# Antibody swaps at the surface of a CHCC-type zinc finger

The target is a zinc finger CHCC-type domain-containing protein, or possibly one domain of it. Its site spans loops and short strands, mixing aromatic rings and prolines with lysines and cysteines.

Target sequence: MTQAIIELLAKDLNPQGGVFCPSPKADMKIWNTHPKVYLDVAHTGEAKCPYCGTVYRLKAGEVVRAGH

The binder is an antibody Fv. Its residues are marked HC (heavy chain) or LC (light chain) and numbered sequentially along each chain.

Starting design: VH: QVQLVQSGAEVKKPGSSVKVSCKASGYTFTDYYISWVRQAPGQGLEYLGIISPYLDYANYNEKFKGRVTITADKSTSTAYMELSSLRSEDTAVYYCAREGSEYDDDGYGMTVWGQGTMVTVSS VL: DVVMTQSPLSLPVTLGQPASISCRSSQSVDDDDGDSYLYWFQQRPGQSPRRLIYEATNRASGVPDRFSGSGSGTDFTLKISRVEAEDVGVYYCMQDLYEPVTFGQGTKLEIK

This is the structural model for those sequences.
């Protein structure tokens, strides 16, 4: 019913400001198993997986310093 | 055997909408994603979006956001793609495709394709 | 969007001879484990596309062993060791690591 929300710290992002879904922490079921996809989190503070709808969100107050 | 059967060809006027169906059989409909791809005559393949029938959750190529609606009906194992505000550039064959799964040992990707639905937009 | 660039766009081949198709992506399509999210499709005249290769190198079930894929990162190749008449069609590469899913422009293989 409710889509999963994963809160992130700035250090959880890769150098380009994103993450992959599924997360290593995810409990993948047969119905939500999908290929890995890159999600850009840094630009807006959150991204939603196009397959399973999991939302990855920077915790309030986190500051991301892109490689310029 | 896994099969996707699409609705028949359509001829539409500019400004109208079209809704293409994709009926799945031979597998558990809610276990797999359905993608939609189109191909204008003599042109390449263009991705429209994807739906999880289990989650009833669709995601769209930004290029088509606002004009494309993708839905699924679990009770009939049928996915639908609706494209609104049609233009002549929307003339294409529209395909549905089932995403693969690690559970089938045939990997990811668009493993099973429908036969295609020709949509012609002309005045 | 990740741009997938195929070459050549037209590939006339003599029956029984090898064919090679290149696909280059505008950025790496490898994940953090080094797996390449690169696929090859065949579309015969008048037919739906058919997946040939997944994850750059894995041949799909039912695909003849004369088809092989190689490459990683941004540079990928589909090879046909001996072209047969049934291989006529258009070949597309695709990536699905980055939104949106994108395809190459296609390579039309013809028998000369």
């Amino acid at each position: 019913m409710t889509q999963a929300i994963i809160e992130l710290l700035a250090k959880d992002l890769n150098p380009q400001g994103g993450v992959f879904c599924p997360s290593p922490k995810a409990d993948m079921k047969i119905w939500n198993t999908h290929p890995k996809v890159y999600l850009d989190v840094a630009h807006t503070g959150e991204a939603k997986c196009p397959y399973c709808g999991t939302v990855y969100r920077l915790k309030a107050g986190e500051v991301v310093r892109a490689g310029h | 055997q896994v099969q996707l059967v699409q609705s028949g060809a359509e001829v539409k006027k500019p400004g109208s909408s079209v809704k293409v169906s994709c009926k799945a059989s031979g597998y558990t409909f809610t276990d797999y994603y359905i993608s939609w791809v189109r191909q204008a005559p003599g042109q390449g393949l263009e991705y429209l979006g994807i739906i999880s029938p289990y989650l009833d959750y669709a995601n769209y190529n930004e290029k088509f956001k606002g004009r494309v609606t993708i839905t699924a009906d679990k009770s009939t194992s049928t996915a639908y793609m609706e494209l609104s505000s049609l233009r002549s550039e929307d003339t294409a064959v529209y395909y549905c495709a089932r995403e693969g799964s690690e559970y089938d040992d045939d990997g990811y990707g668009m493993t099973v394709w429908g036969q295609g639905t020709m949509v012609t937009v002309s005045s | 969007d990740v741009v997938m660039t195929q070459s050549p766009l037209s590939l006339p081949v003599t029956l029984g001879q090898p064919a090679s198709i290149s696909c280059r992506s505008s950025q790496s399509v490898d994940d953090d484990d080094g797996d390449s999210y690169l696929y090859w499709f065949q579309q015969r005249p008048g037919q739906s596309p058919r997946r040939l290769i997944y994850e750059a190198t894995n041949r799909a079930s039912g695909v003849p062993d004369r088809f092989s894929g190689s490459g990683s990162g941004t540079d990928f190749t589909l090879k046909i060791s001996r072209v047969e008449a049934e291989d006529v069609g258009v070949y597309y590469c695709m990536q699905d690591l980055y939104e949106p899913v994108t395809f190459g422009q296609g390579t039309k293989l013809e028998i000369k």

Every structure and outcome here is computed, and nothing is measured. Each round edits the best design so far and is compared with it, and only improvements carry forward.

## The heavy-chain loops and CDR-L1

Would HC Y57T + E102R impair recognition of the target?

Yes, predicted recognition is impaired. HC Tyr57 lies along target Lys48 to Gly53 and hydrogen-bonds to the Cys49 backbone, while HC Glu102 only grazes target Thr33. The variant cannot be placed reliably, so its contacts are unknown and neither swap can be singled out.

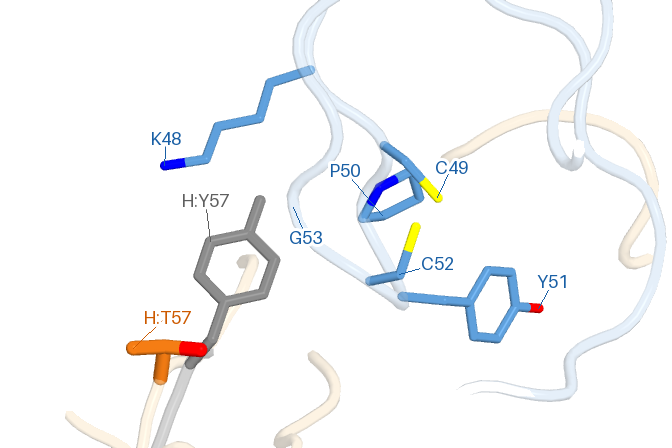
HC Y57T overlaid on the earlier pose beside target Lys48 to Gly53, with the old side chain gray, the new one orange and target residues blue. Only one of the repeated predictions is pictured each time, with dashes for its possible hydrogen bonds; a bond that most other predictions lack is treated as absent in the text.

What does HC Y108R + LC Y37R do to binding?

It greatly weakens predicted binding. Between them, these tyrosines cover target His34, Pro35 and Lys36. Arginines may be unwelcome near that positively charged lysine, but the variant's placement is too uncertain to tell.

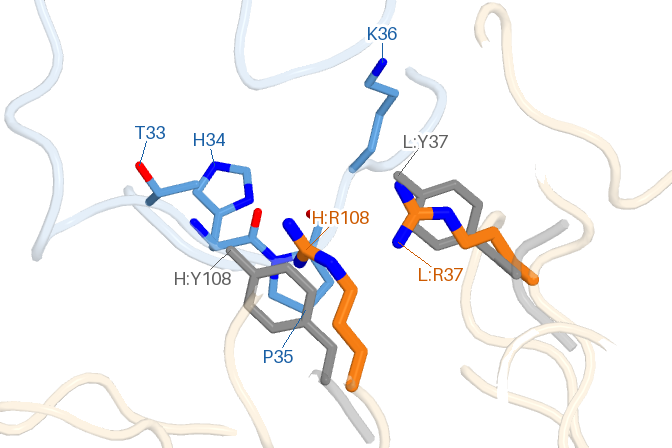
HC Y108R + LC Y37R beside target Thr33 to Lys36.

## The light-chain loops

Does LC D32Y + E99M make a better or a worse binder?

Neither; predicted binding stays comparable. LC Tyr32 trades a salt bridge with target Lys36 for packing and a hydrogen bond, and LC Met99 reaches target Tyr51 as well as Pro50. Gains and losses may cancel.

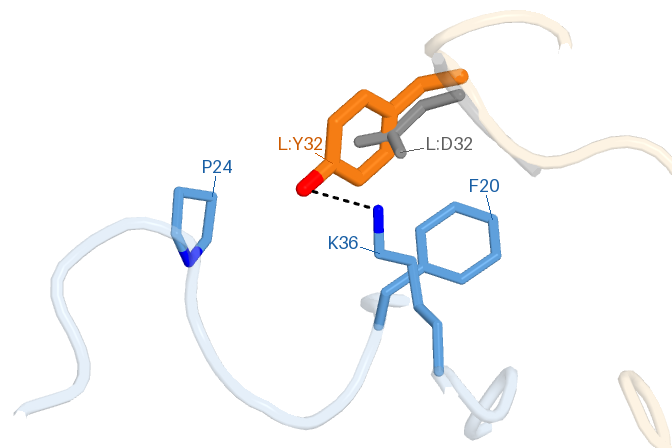
LC D32Y beside target Phe20, Pro24 and Lys36.

Does LC Y37L + L97I compromise recognition?

No, modelled recognition improves, and both swaps are kept. LC Leu37 still meets target Lys36 but leaves Pro35. LC Ile97 loses target Val37 while retaining Phe20 and the backbone hydrogen bond with Tyr38. These contacts do not explain the gain.

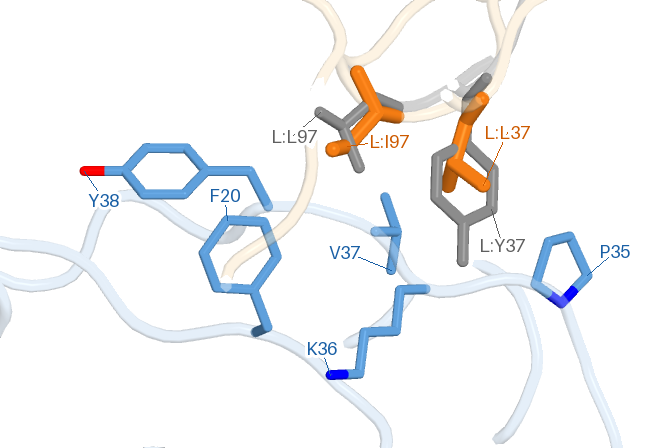
LC Y37L + L97I beside target Phe20 and Pro35 to Tyr38.

Does LC Y98M favour binding or disfavour it?

It strongly disfavours predicted binding. Methionine rests against target Tyr38 as the tyrosine does, which suggests that a flexible chain cannot stand in for a flat ring here.

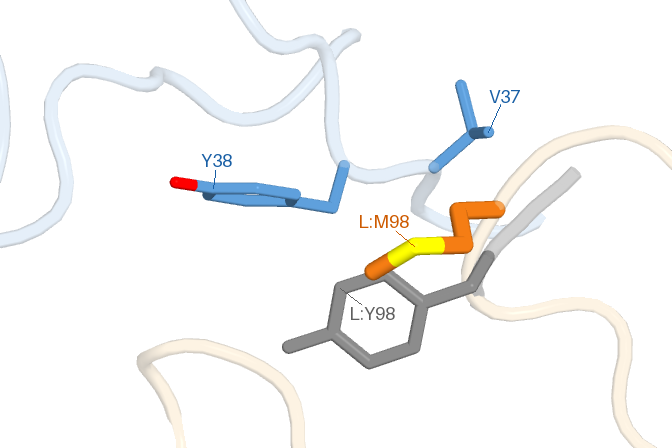
LC Y98M beside target Val37 and Tyr38.

## The heavy-chain tyrosines

How does HC Y108V affect binding?

Computed binding falls sharply. HC Tyr108 covers target Thr33 to Pro35 and hydrogen-bonds to the His34 backbone. Valine is probably too short to do that job, though the variant yields no dependable structure.

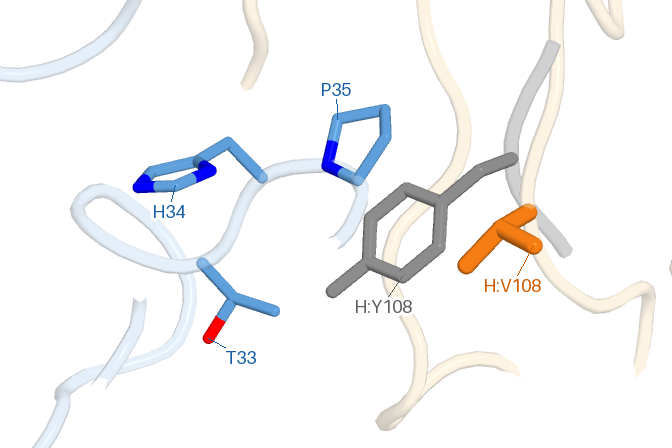
HC Y108V beside target Thr33, His34 and Pro35.

Is the binder better or worse with HC Y57T alone?

It is predicted to be far worse. Threonine makes no lasting contact with the target, whereas tyrosine spans Lys48 to Gly53. Losing that broad surface is the likely cause, and may also contribute to the first round's result.

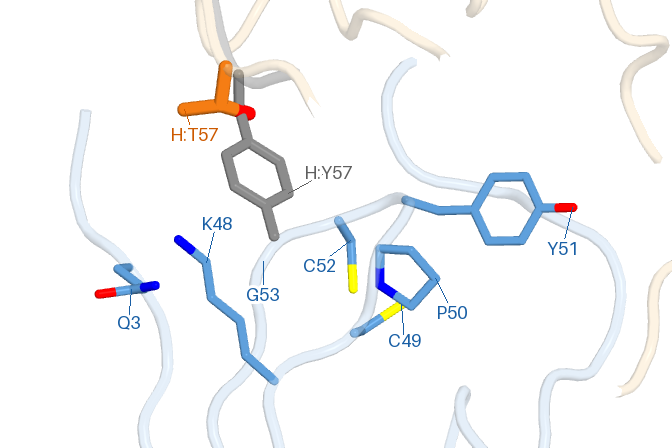
HC Y57T beside target Gln3 and Lys48 to Gly53.

## CDR-L3 and its neighbours

Is recognition compromised by LC E99Y?

No, predicted recognition improves, and the swap carries forward. The glutamate touches target Pro50, while the tyrosine also reaches Tyr51, plausibly suiting these rings better than a charge does. The gain comes even though HC Tyr57 loses target Pro50 and its hydrogen bond to Cys49.

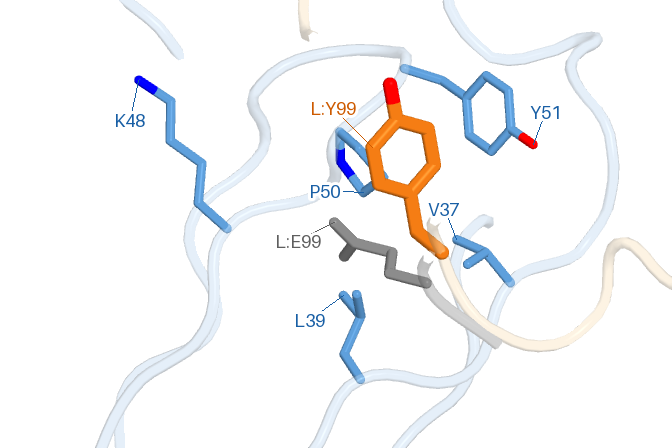
LC E99Y beside target Lys48, Pro50 and Tyr51.

Does LC D96E help binding or hinder it?

Neither, the prediction suggests. The aspartate only skims the target, and the longer glutamate settles against Pro35 there without evident benefit. LC Asp96 stays.

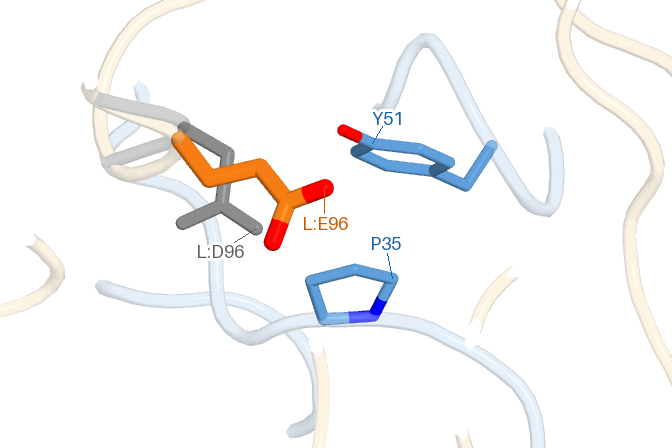
LC D96E beside target Pro35 and Tyr51.

Would LC D32Y + V101P impair recognition?

No, modelled recognition improves, and both swaps are kept. LC Tyr32 lies against target Phe20, Pro24 and Lys36, although LC positions 32 and 33 give up their salt bridges to that lysine. LC Pro101, like valine, merely brushes target Tyr51. Wider packing or a proline-stiffened loop could be responsible, but neither swap is tested alone.

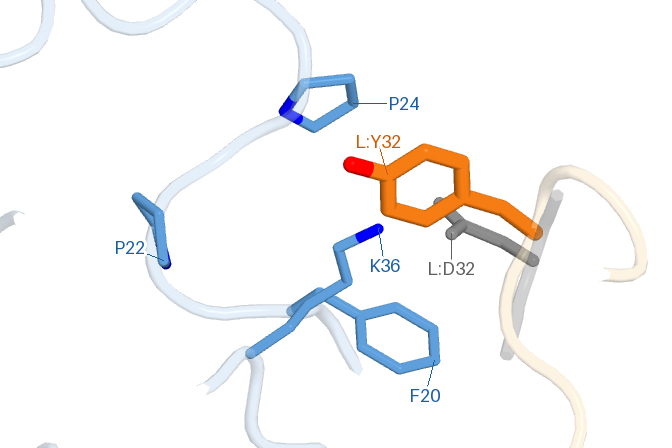
LC D32Y beside target Phe20, Pro24 and Lys36.

What happens to binding with HC I50V + LC D31E?

Predicted binding weakens. HC Val50 still meets target Tyr51, and LC Glu31 keeps the salt bridge with target Lys36. However, HC Tyr33 loses its hydrogen bond to the target's Tyr51 backbone, so the altered side-chain lengths may shift the fit.

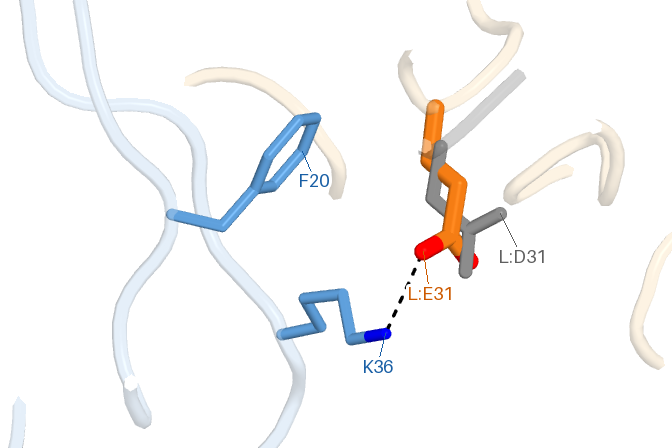
LC D31E beside target Phe20 and Lys36.

## CDR-H3 and the surrounding loops

Does HC Y57T + Y108L give a better or a worse binder?

A far worse one, by prediction. HC Thr57 scarcely reaches target Tyr51, and HC Leu108 has no stable hold on the target. Hydrophobicity alone seems insufficient at HC 108, although Y57T is already damaging by itself.

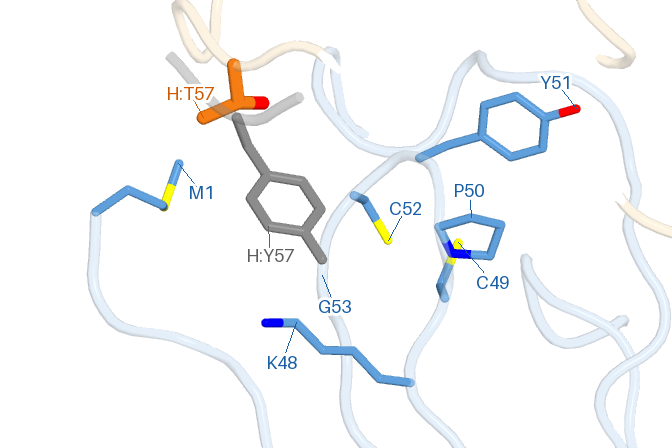
HC Y57T beside target Met1 and Lys48 to Gly53.

Does HC Y108R + LC I97V compromise recognition?

Yes, computed recognition suffers badly. HC Arg108 hydrogen-bonds to the target's His34 backbone, but loses the tyrosine's packing and brings positive charge near target Lys36. LC Val97 keeps the isoleucine's contacts, so the arginine is the likelier cause, though unproven.

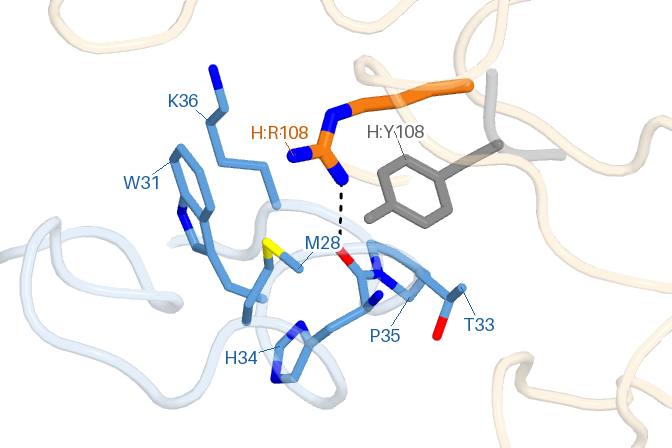
HC Y108R beside target Thr33 to Lys36.

Is binding favoured or disfavoured by HC S101G + Y103D?

Predicted binding is heavily disfavoured. HC Tyr103 rests on target Met28 and Thr33, and aspartate holds neither. HC Gly101, like serine, hardly reaches target Thr33 but may loosen the loop. Either swap could contribute.

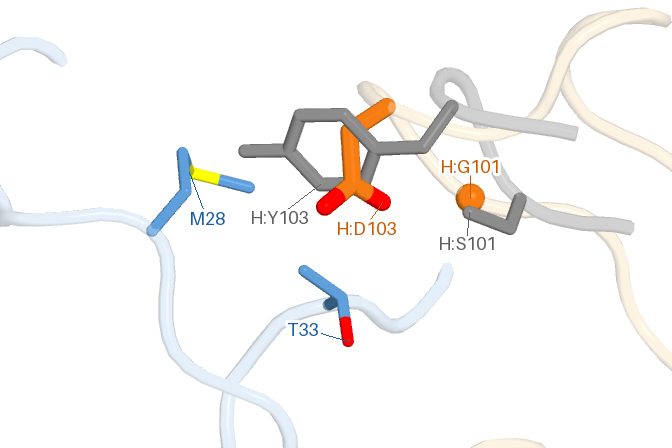
HC S101G + Y103D beside target Met28 and Thr33.

Would recognition suffer with LC Y32F?

Yes, modelled recognition drops steeply. Without its hydroxyl, the ring leaves target Pro24 and Lys36 and sits against Asn14 and Phe20. A polar group, which both tyrosine and the original aspartate offer, may keep this position engaged with the lysine.

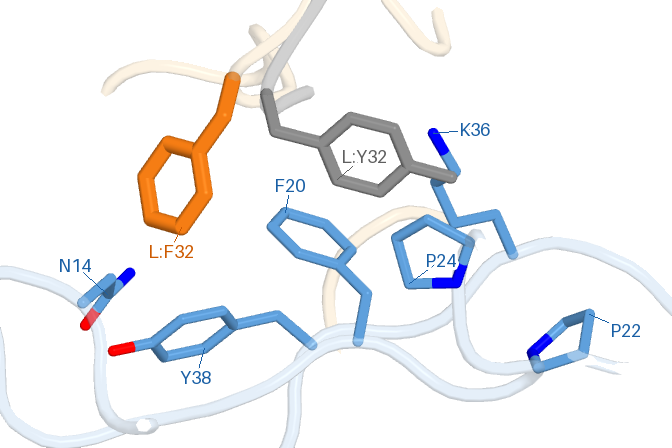
LC Y32F beside target Asn14, Phe20, Pro24 and Lys36.

## The whole interface

The best design overall carries LC D32Y + Y37L + L97I + E99Y + V101P with an unchanged heavy chain. It is predicted to bind far better than the start, through a confidently modelled interface.

Final design: VH: QVQLVQSGAEVKKPGSSVKVSCKASGYTFTDYYISWVRQAPGQGLEYLGIISPYLDYANYNEKFKGRVTITADKSTSTAYMELSSLRSEDTAVYYCAREGSEYDDDGYGMTVWGQGTMVTVSS VL: DVVMTQSPLSLPVTLGQPASISCRSSQSVDDYDGDSLLYWFQQRPGQSPRRLIYEATNRASGVPDRFSGSGSGTDFTLKISRVEAEDVGVYYCMQDIYYPPTFGQGTKLEIK

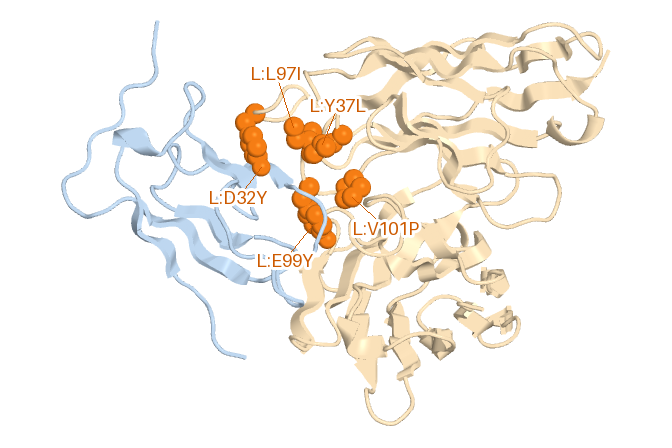
The final complex, with the target pale blue, the binder pale orange and side chains that differ from the start as orange spheres.

The predictions favour tyrosines spread across this site: HC Tyr57 along the target's Lys48 to Gly53 stretch, HC Tyr108 over its Thr33 to Pro35 loop, LC Tyr98 on its Tyr38, and LC Tyr99 on its Pro50 and Tyr51. HC Tyr103 may belong with them, though it is changed only in a pair.

Around target Phe20 and Lys36, they favour acidic LC Asp31 and polar-tipped LC Tyr32, with aliphatic LC Leu37 and Ile97 supported as a pair. They argue against replacing the HC 57, HC 108 or LC 98 rings with smaller or more flexible side chains, against removing the LC Tyr32 hydroxyl and, more tentatively, against placing positive charge near target Lys36.